Client: What chemical problem does this site pose for a nanobody?

Consultant: The target, a DUF47 family protein from Nitrososphaerota, presents a mostly helical surface where hydrophobic side chains lie among charged ones, many of them glutamates. A binder has to cover the greasy parts without burying polar groups unpartnered. Every structure and binding effect here comes from a model's predictions, with nothing measured.

Client: The target sequence is: MKKYIIGATDVKIITLGLSIYREALLETARRFLSGYNVSHELKEAIHREVQALEELLSKMSPDSEFVLTSPDKETRSILMSGCRVFSEVFELVKSRLSEKVEKLDSKEIDYLEKRLKDLLESPVLLEA

The starting nanobody, numbered sequentially rather than by an antibody scheme, is: EVQLVESGGGLVQAGGSLGLSCSASGLPLSGFYTGWYRQAPGKQREFVARISSFGVIRYADTVKGRFTISRDNAKNTVYLQMNSLKPEDTAVYYCSSSLVGRLEYWGQGTLVTVSS

Predicted complex (target, then binder):
Amino acid sequence: MKKYIIGATDVKIITLGLSIYREALLETARRFLSGYNVSHELKEAIHREVQALEELLSKMSPDSEFVLTSPDKETRSILMSGCRVFSEVFELVKSRLSEKVEKLDSKEIDYLEKRLKDLLESPVLLEA
Amino acid sequence: EVQLVESGGGLVQAGGSLGLSCSASGLPLSGFYTGWYRQAPGKQREFVARISSFGVIRYADTVKGRFTISRDNAKNTVYLQMNSLKPEDTAVYYCSSSLVGRLEYWGQGTLVTVSS
């Protein structure tokens, strides 16, 4: 049995990314499925993806560590998707803030960038 | 049934331009991460360009400044405009669409040959 610990800051990154991903999926379902001849298989796949996200999120608290015990390939893939969504939103927010001349704490930005790099390259999350 | 169909491949001289398209049926591309990968003979498939559902665009370093990815939501199509082509760009180009690296769908590929 292999145990891996995801630290609290990384849990915040992942859970926010997964929450945004879930909302994007729900928006996709509302906006596009009503206007397209979308396959039944895709509709079911989106529903299953939302359910998987909600199940994993229900086990996580953004204020504490999260322990992975022998995580399977799907769990690792879902966690990685949270990291990727957070990374993309983070870049958009950074760009918008610098355009509006709002101040950013550069130490916090550097720290978050380091955490994102470590997560996106994590052997634990990348290995199936 | 979900299908991705690439078109626009062909033979072009070095320095020339070529536009690829990827048309989707059975899924809305605007809700997906859609991009291009390529595979040259004897090499591994490599990333070329991607546009995310959030509109974030990324390019491989080897194509930055020469290739442009774009999406037309009304036509459910993603494009790859390739300029200043080099013989090293010769490959089969694949369209791929996914939900953040999950639920991946792939096209059959379209061959681009760049002659010197």
């Amino acid at each position: 049995m292999k145990k891996y610990i995801i630290g609290a800051t990384d849990v915040k990154i992942i859970t926010l990314g997964l929450s945004i991903y879930r909302e994007a999926l729900l928006e996709t379902a509302r906006r596009f499925l009503s206007g397209y001849n979308v396959s039944h298989e895709l509709k079911e796949a989106i529903h299953r993806e939302v359910q998987a996200l909600e199940e994993l999120l229900s086990k996580m608290s953004p204020d504490s560590e999260f322990v992975l015990t022998s995580p399977d390939k799907e769990t690792r893939s879902i966690l990685m998707s949270g990291c990727r969504v957070f990374s993309e939103v983070f870049e958009l927010v950074k760009s918008r803030l610098s355009e509006k001349v709002e101040k950013l704490d550069s130490k916090e930005i550097d720290y978050l960038e380091k955490r994102l790099k470590d997560l996106l390259e994590s052997p634990v999350l990348l290995e199936a | 049934e979900v299908q991705l169909v690439e078109s626009g491949g062909g033979l072009v001289q070095a320095g020339g331009s070529l536009g690829l398209s990827c048309s989707a049926s059975g899924l809305p591309l605007s809700g997906f991460y859609t991009g291009w990968y390529r595979q040259a003979p004897g090499k591994q498939r490599e990333f070329v360009a991607r546009i995310s559902s959030f509109g974030v665009i990324r390019y491989a370093d080897t194509v930055k400044g020469r290739f442009t990815i774009s999406r037309d939501n009304a036509k459910n199509t993603v494009y790859l405009q390739m300029n200043s082509l080099k013989p090293e760009d010769t490959a089969v180009y694949y369209c791929s669409s996914s939900l953040v690296g999950r639920l991946e769908y792939w096209g059959q590929g379209t061959l681009v040959t760049v002659s010197s």

What does F to L at position 32, in CDR1, do?

Consultant: It brings a predicted loss. The phenylalanine rests against target L42, whereas leucine finds no lasting contact, probably for lack of reach.

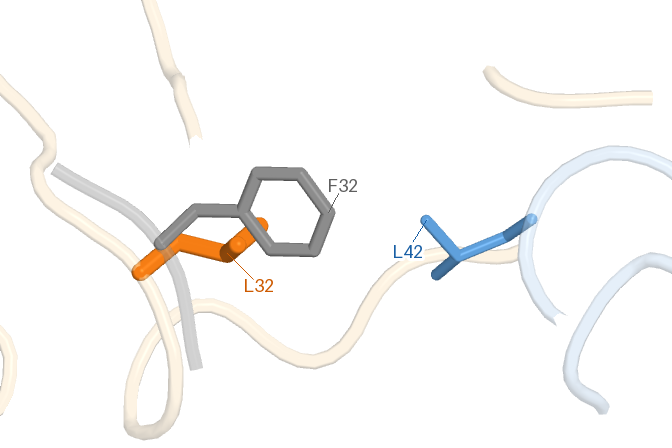
F to L at position 32 beside target L42, with the old side chain gray, the new one orange and target residues blue. Throughout, dashed lines are the polar contacts of just the one model drawn; a bond that most other predictions lack is treated as absent in the text.

Client: And P to G at position 28 with L to I at position 99?

Consultant: That variant scores far below the start. P28 in CDR1 lies against target Y36, while L99 in CDR3 touches target Y21 and L25. With both changed, the model cannot place the binder confidently, and neither change can be singled out.

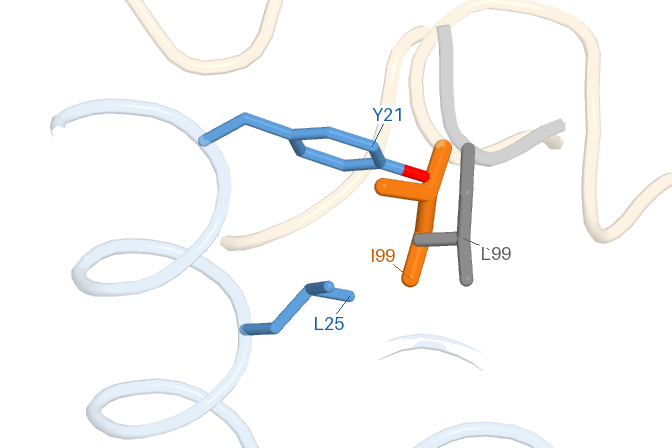
L to I at position 99, with target Y21 and L25.

Client: What about G to N at position 101, in CDR3?

Consultant: A predicted gain, so this becomes the reference. Glycine only grazes target R84. Asparagine packs against it and hydrogen-bonds to target S77 and S81. Its amide can both donate and accept hydrogen bonds, which plausibly suits these serines.

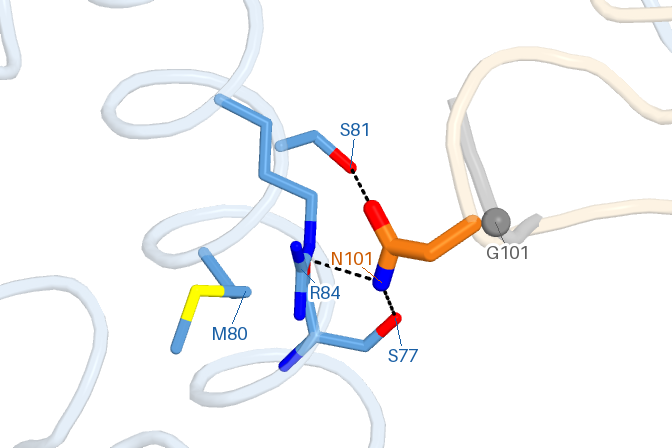
G to N at position 101, with target S77, M80, S81 and R84.

Client: Next door, V to I at position 100?

Consultant: By the model, it is much less likely to bind than the reference. Both side chains touch target Y21, S81, R84 and V85, so the local contacts don't explain it. Elsewhere, binder R50 loses its salt bridge to target E88.

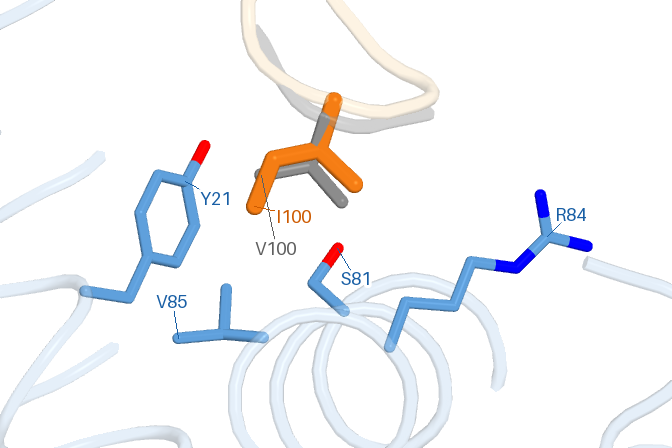
V to I at position 100, with target Y21, S81, R84 and V85.

Client: Suppose V to I at position 100 comes with S to L at position 53.

Consultant: The pair scores above the reference and replaces it. In CDR2, where serine has no stable contact, L53 brushes target Y21 and A24. I100 leaves target R84 and V85, and its backbone hydrogen-bonds to target Y21 and E49. Binder L99 shifts from target L25 to A45 and I46. Since isoleucine alone scores poorly, L53 may help CDR3 settle differently.

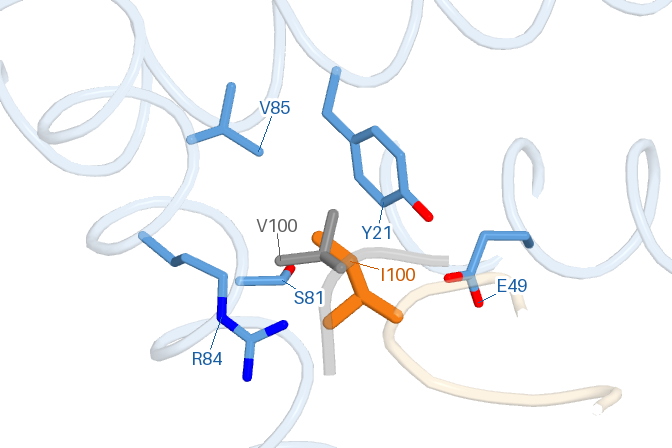
V to I at position 100, with target Y21, E49, S81, R84 and V85.

Client: What if L53 stays, with I to V at position 100?

Consultant: That gives a predicted loss. Valine touches target R84 again and lacks the backbone bonds to target Y21 and E49. Isoleucine is therefore preferred alongside L53, though not alongside serine, and it stays.

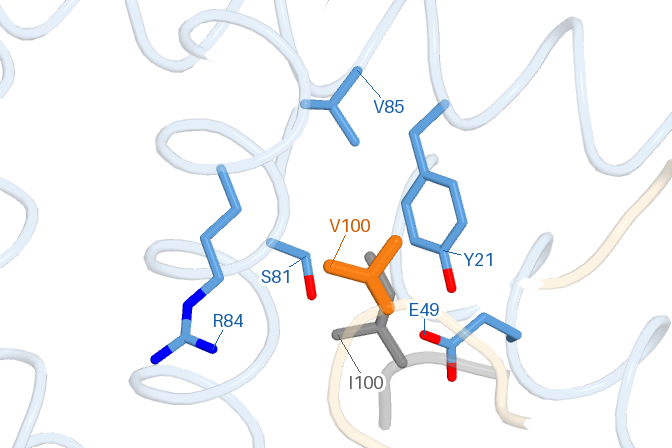
I to V at position 100, with target Y21, E49, S81, R84 and V85.

Client: How does F to I at position 54, in CDR2, fare?

Consultant: It scores far below the reference. The ring spans a hydrophobic patch of target I20, A24, V85 and V89. Isoleucine keeps only V89 of these and meets target E88, which suggests that the patch needs a broad side chain.

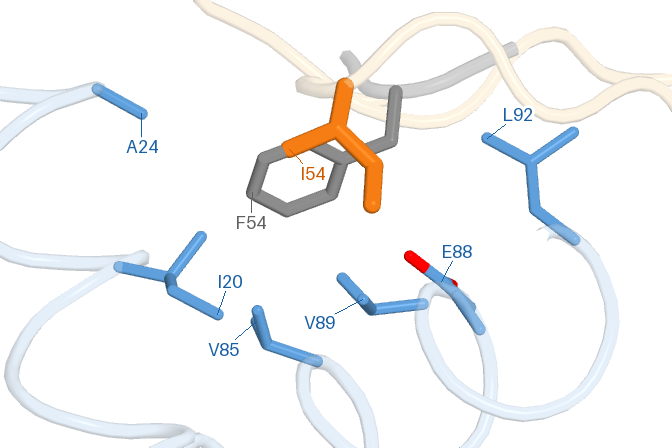
F to I at position 54, with target I20, A24, V85, E88, V89 and L92.

Client: And L to Y at position 99?

Consultant: The predicted loss is large. Leucine sits against target A45, I46 and E49. Tyrosine moves to target Y21 and L25 and hydrogen-bonds to target T28, while binder I100 and N101 each lose a backbone bond. The bulkier ring probably unseats the loop.

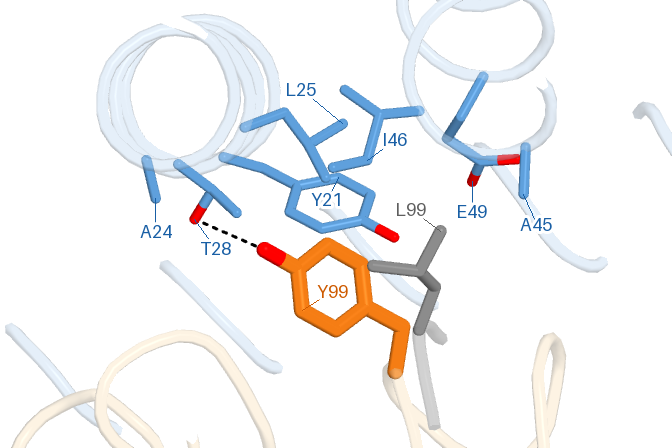
L to Y at position 99, with target Y21, A24, L25, T28, A45, I46 and E49.

Client: What of F to E at position 32 plus F to M at position 54?

Consultant: That variant is far less likely to bind, by the model. Glutamate gives up the ring's packing against target F32 and hardly reaches target L42. Methionine retains only target V89 from its patch. Both remove aromatic packing, but their shares cannot be separated.

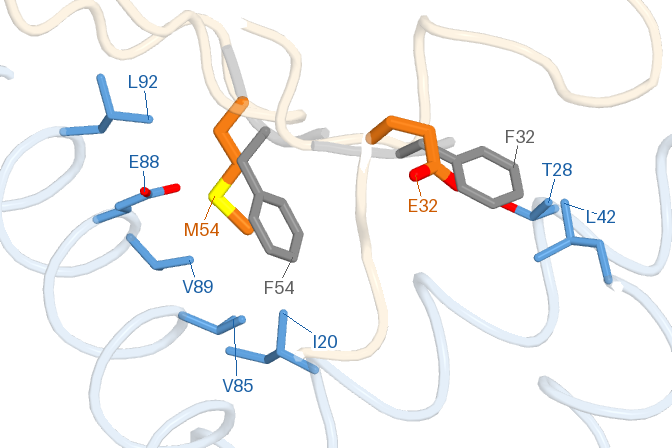
F to M at position 54 and F to E at position 32, with target I20, T28, L42, V85, E88, V89 and L92.

Client: How about I to K at position 100?

Consultant: It scores well below the reference. Lysine still touches target Y21 and S81, but the backbone bonds disappear and its positive charge approaches target R84. Repulsion is a likely contributor.

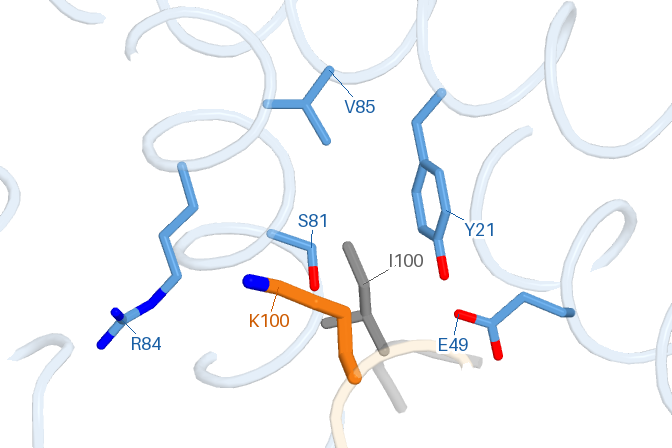
I to K at position 100, with target Y21, E49, S81, R84 and V85.

Client: Further along CDR3, L to F at position 103?

Consultant: The model predicts a large loss. Leucine touches target L42 and A45, while phenylalanine meets target A45 and E49. Binder L99 loses target A45 and I46, so the ring may crowd it out.

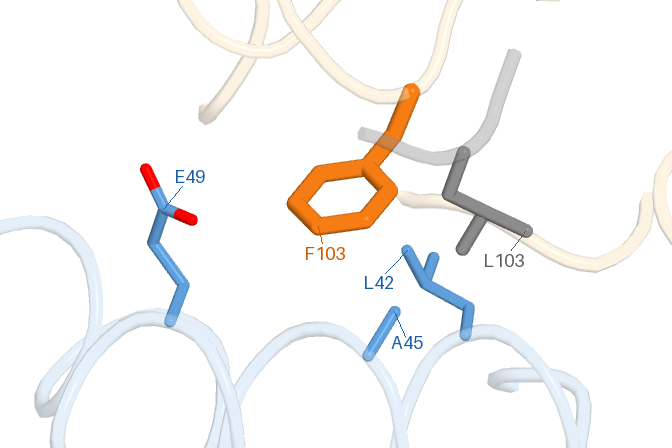
L to F at position 103, with target L42, A45 and E49.

Client: And G to N at position 31 with V to L at position 56?

Consultant: Together they score far below the reference. N31 in CDR1 packs against target T28, which glycine only skims. In CDR2, valine touches target E88 and L92, but leucine keeps just E88. Either change could be responsible.

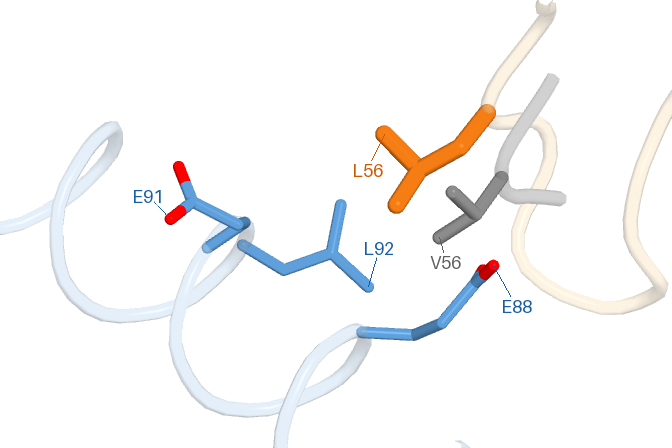
V to L at position 56, with target E88, E91 and L92.

Client: What does L to A at position 103 do?

Consultant: It yields a predicted gain and becomes the reference. Alanine gives up target L42 and scarcely meets target A45, so its own contacts don't explain the result. Given the phenylalanine outcome, less bulk here may let the loop sit more comfortably.

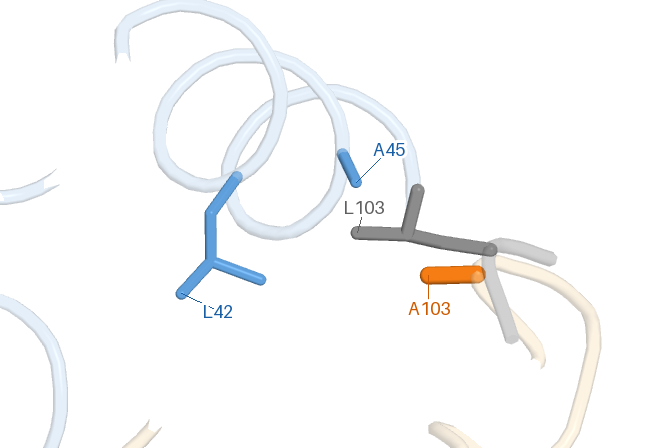
L to A at position 103, with target L42 and A45.

Client: What about Y to S at position 33 with R to K at position 58?

Consultant: A large predicted loss. Y33 in CDR1 packs against and hydrogen-bonds to target E88, and R58 in CDR2 forms a salt bridge with target E91. Neither shorter replacement holds a contact, though lysine keeps the charge. Reach may matter, but neither change is tested alone.

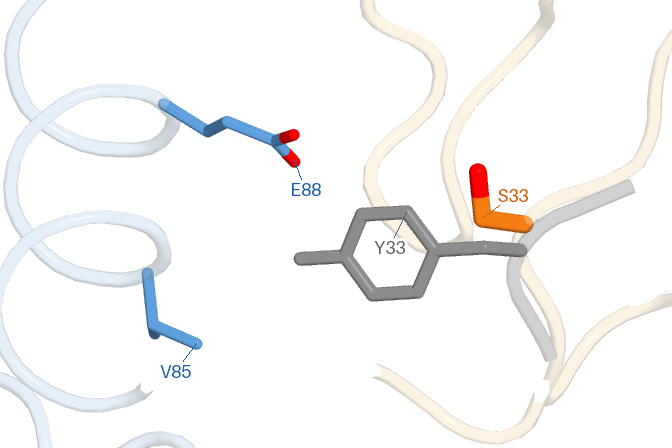
Y to S at position 33, with target V85 and E88.

Client: And F to N at position 32?

Consultant: By the model, binding becomes much less likely. With a small polar amide replacing the ring against target L42, no reliable arrangement of the complex emerges. As with leucine, the aromatic surface seems to be missed.

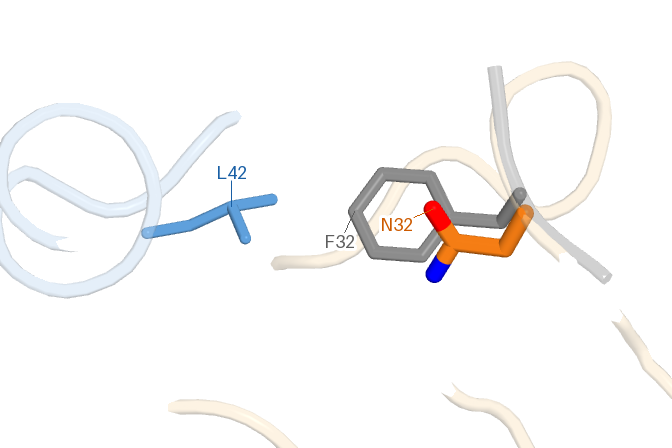
F to N at position 32, with target L42.

Client: Which design comes out best?

Consultant: The one carrying S to L at position 53, V to I at position 100, G to N at position 101 and L to A at position 103. It scores far above the start, with a confidently predicted interface.

Its sequence is: EVQLVESGGGLVQAGGSLGLSCSASGLPLSGFYTGWYRQAPGKQREFVARISLFGVIRYADTVKGRFTISRDNAKNTVYLQMNSLKPEDTAVYYCSSSLINRAEYWGQGTLVTVSS

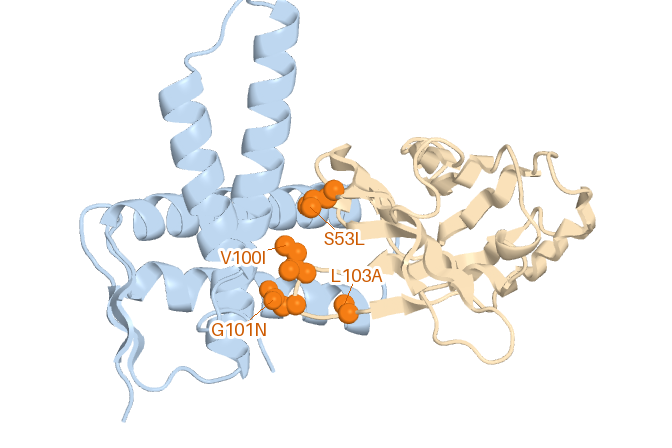
The final complex, with the target pale blue, the binder pale orange and side chains that differ from the start as orange spheres.

Client: So what does this target want from a binder?

Consultant: The predictions favor phenylalanine at binder position 32, against target L42, and at 54, over target I20, A24, V85 and V89. They favor leucine at 99 against target I46, and L53 paired with I100 around target Y21. Position 101 suits an amide, which in the best design bonds to target E49 and S77, and 103 suits a small side chain.

The target's glutamates keep polar partners in that design: binder Y33 and S52 for E88, R58 for E91, and R102 for E49 and E74, although none is tested singly. The model disfavors smaller replacements for the rings at 32 and 54, aromatic bulk at 99 or 103, and positive charge at 100, beside target R84.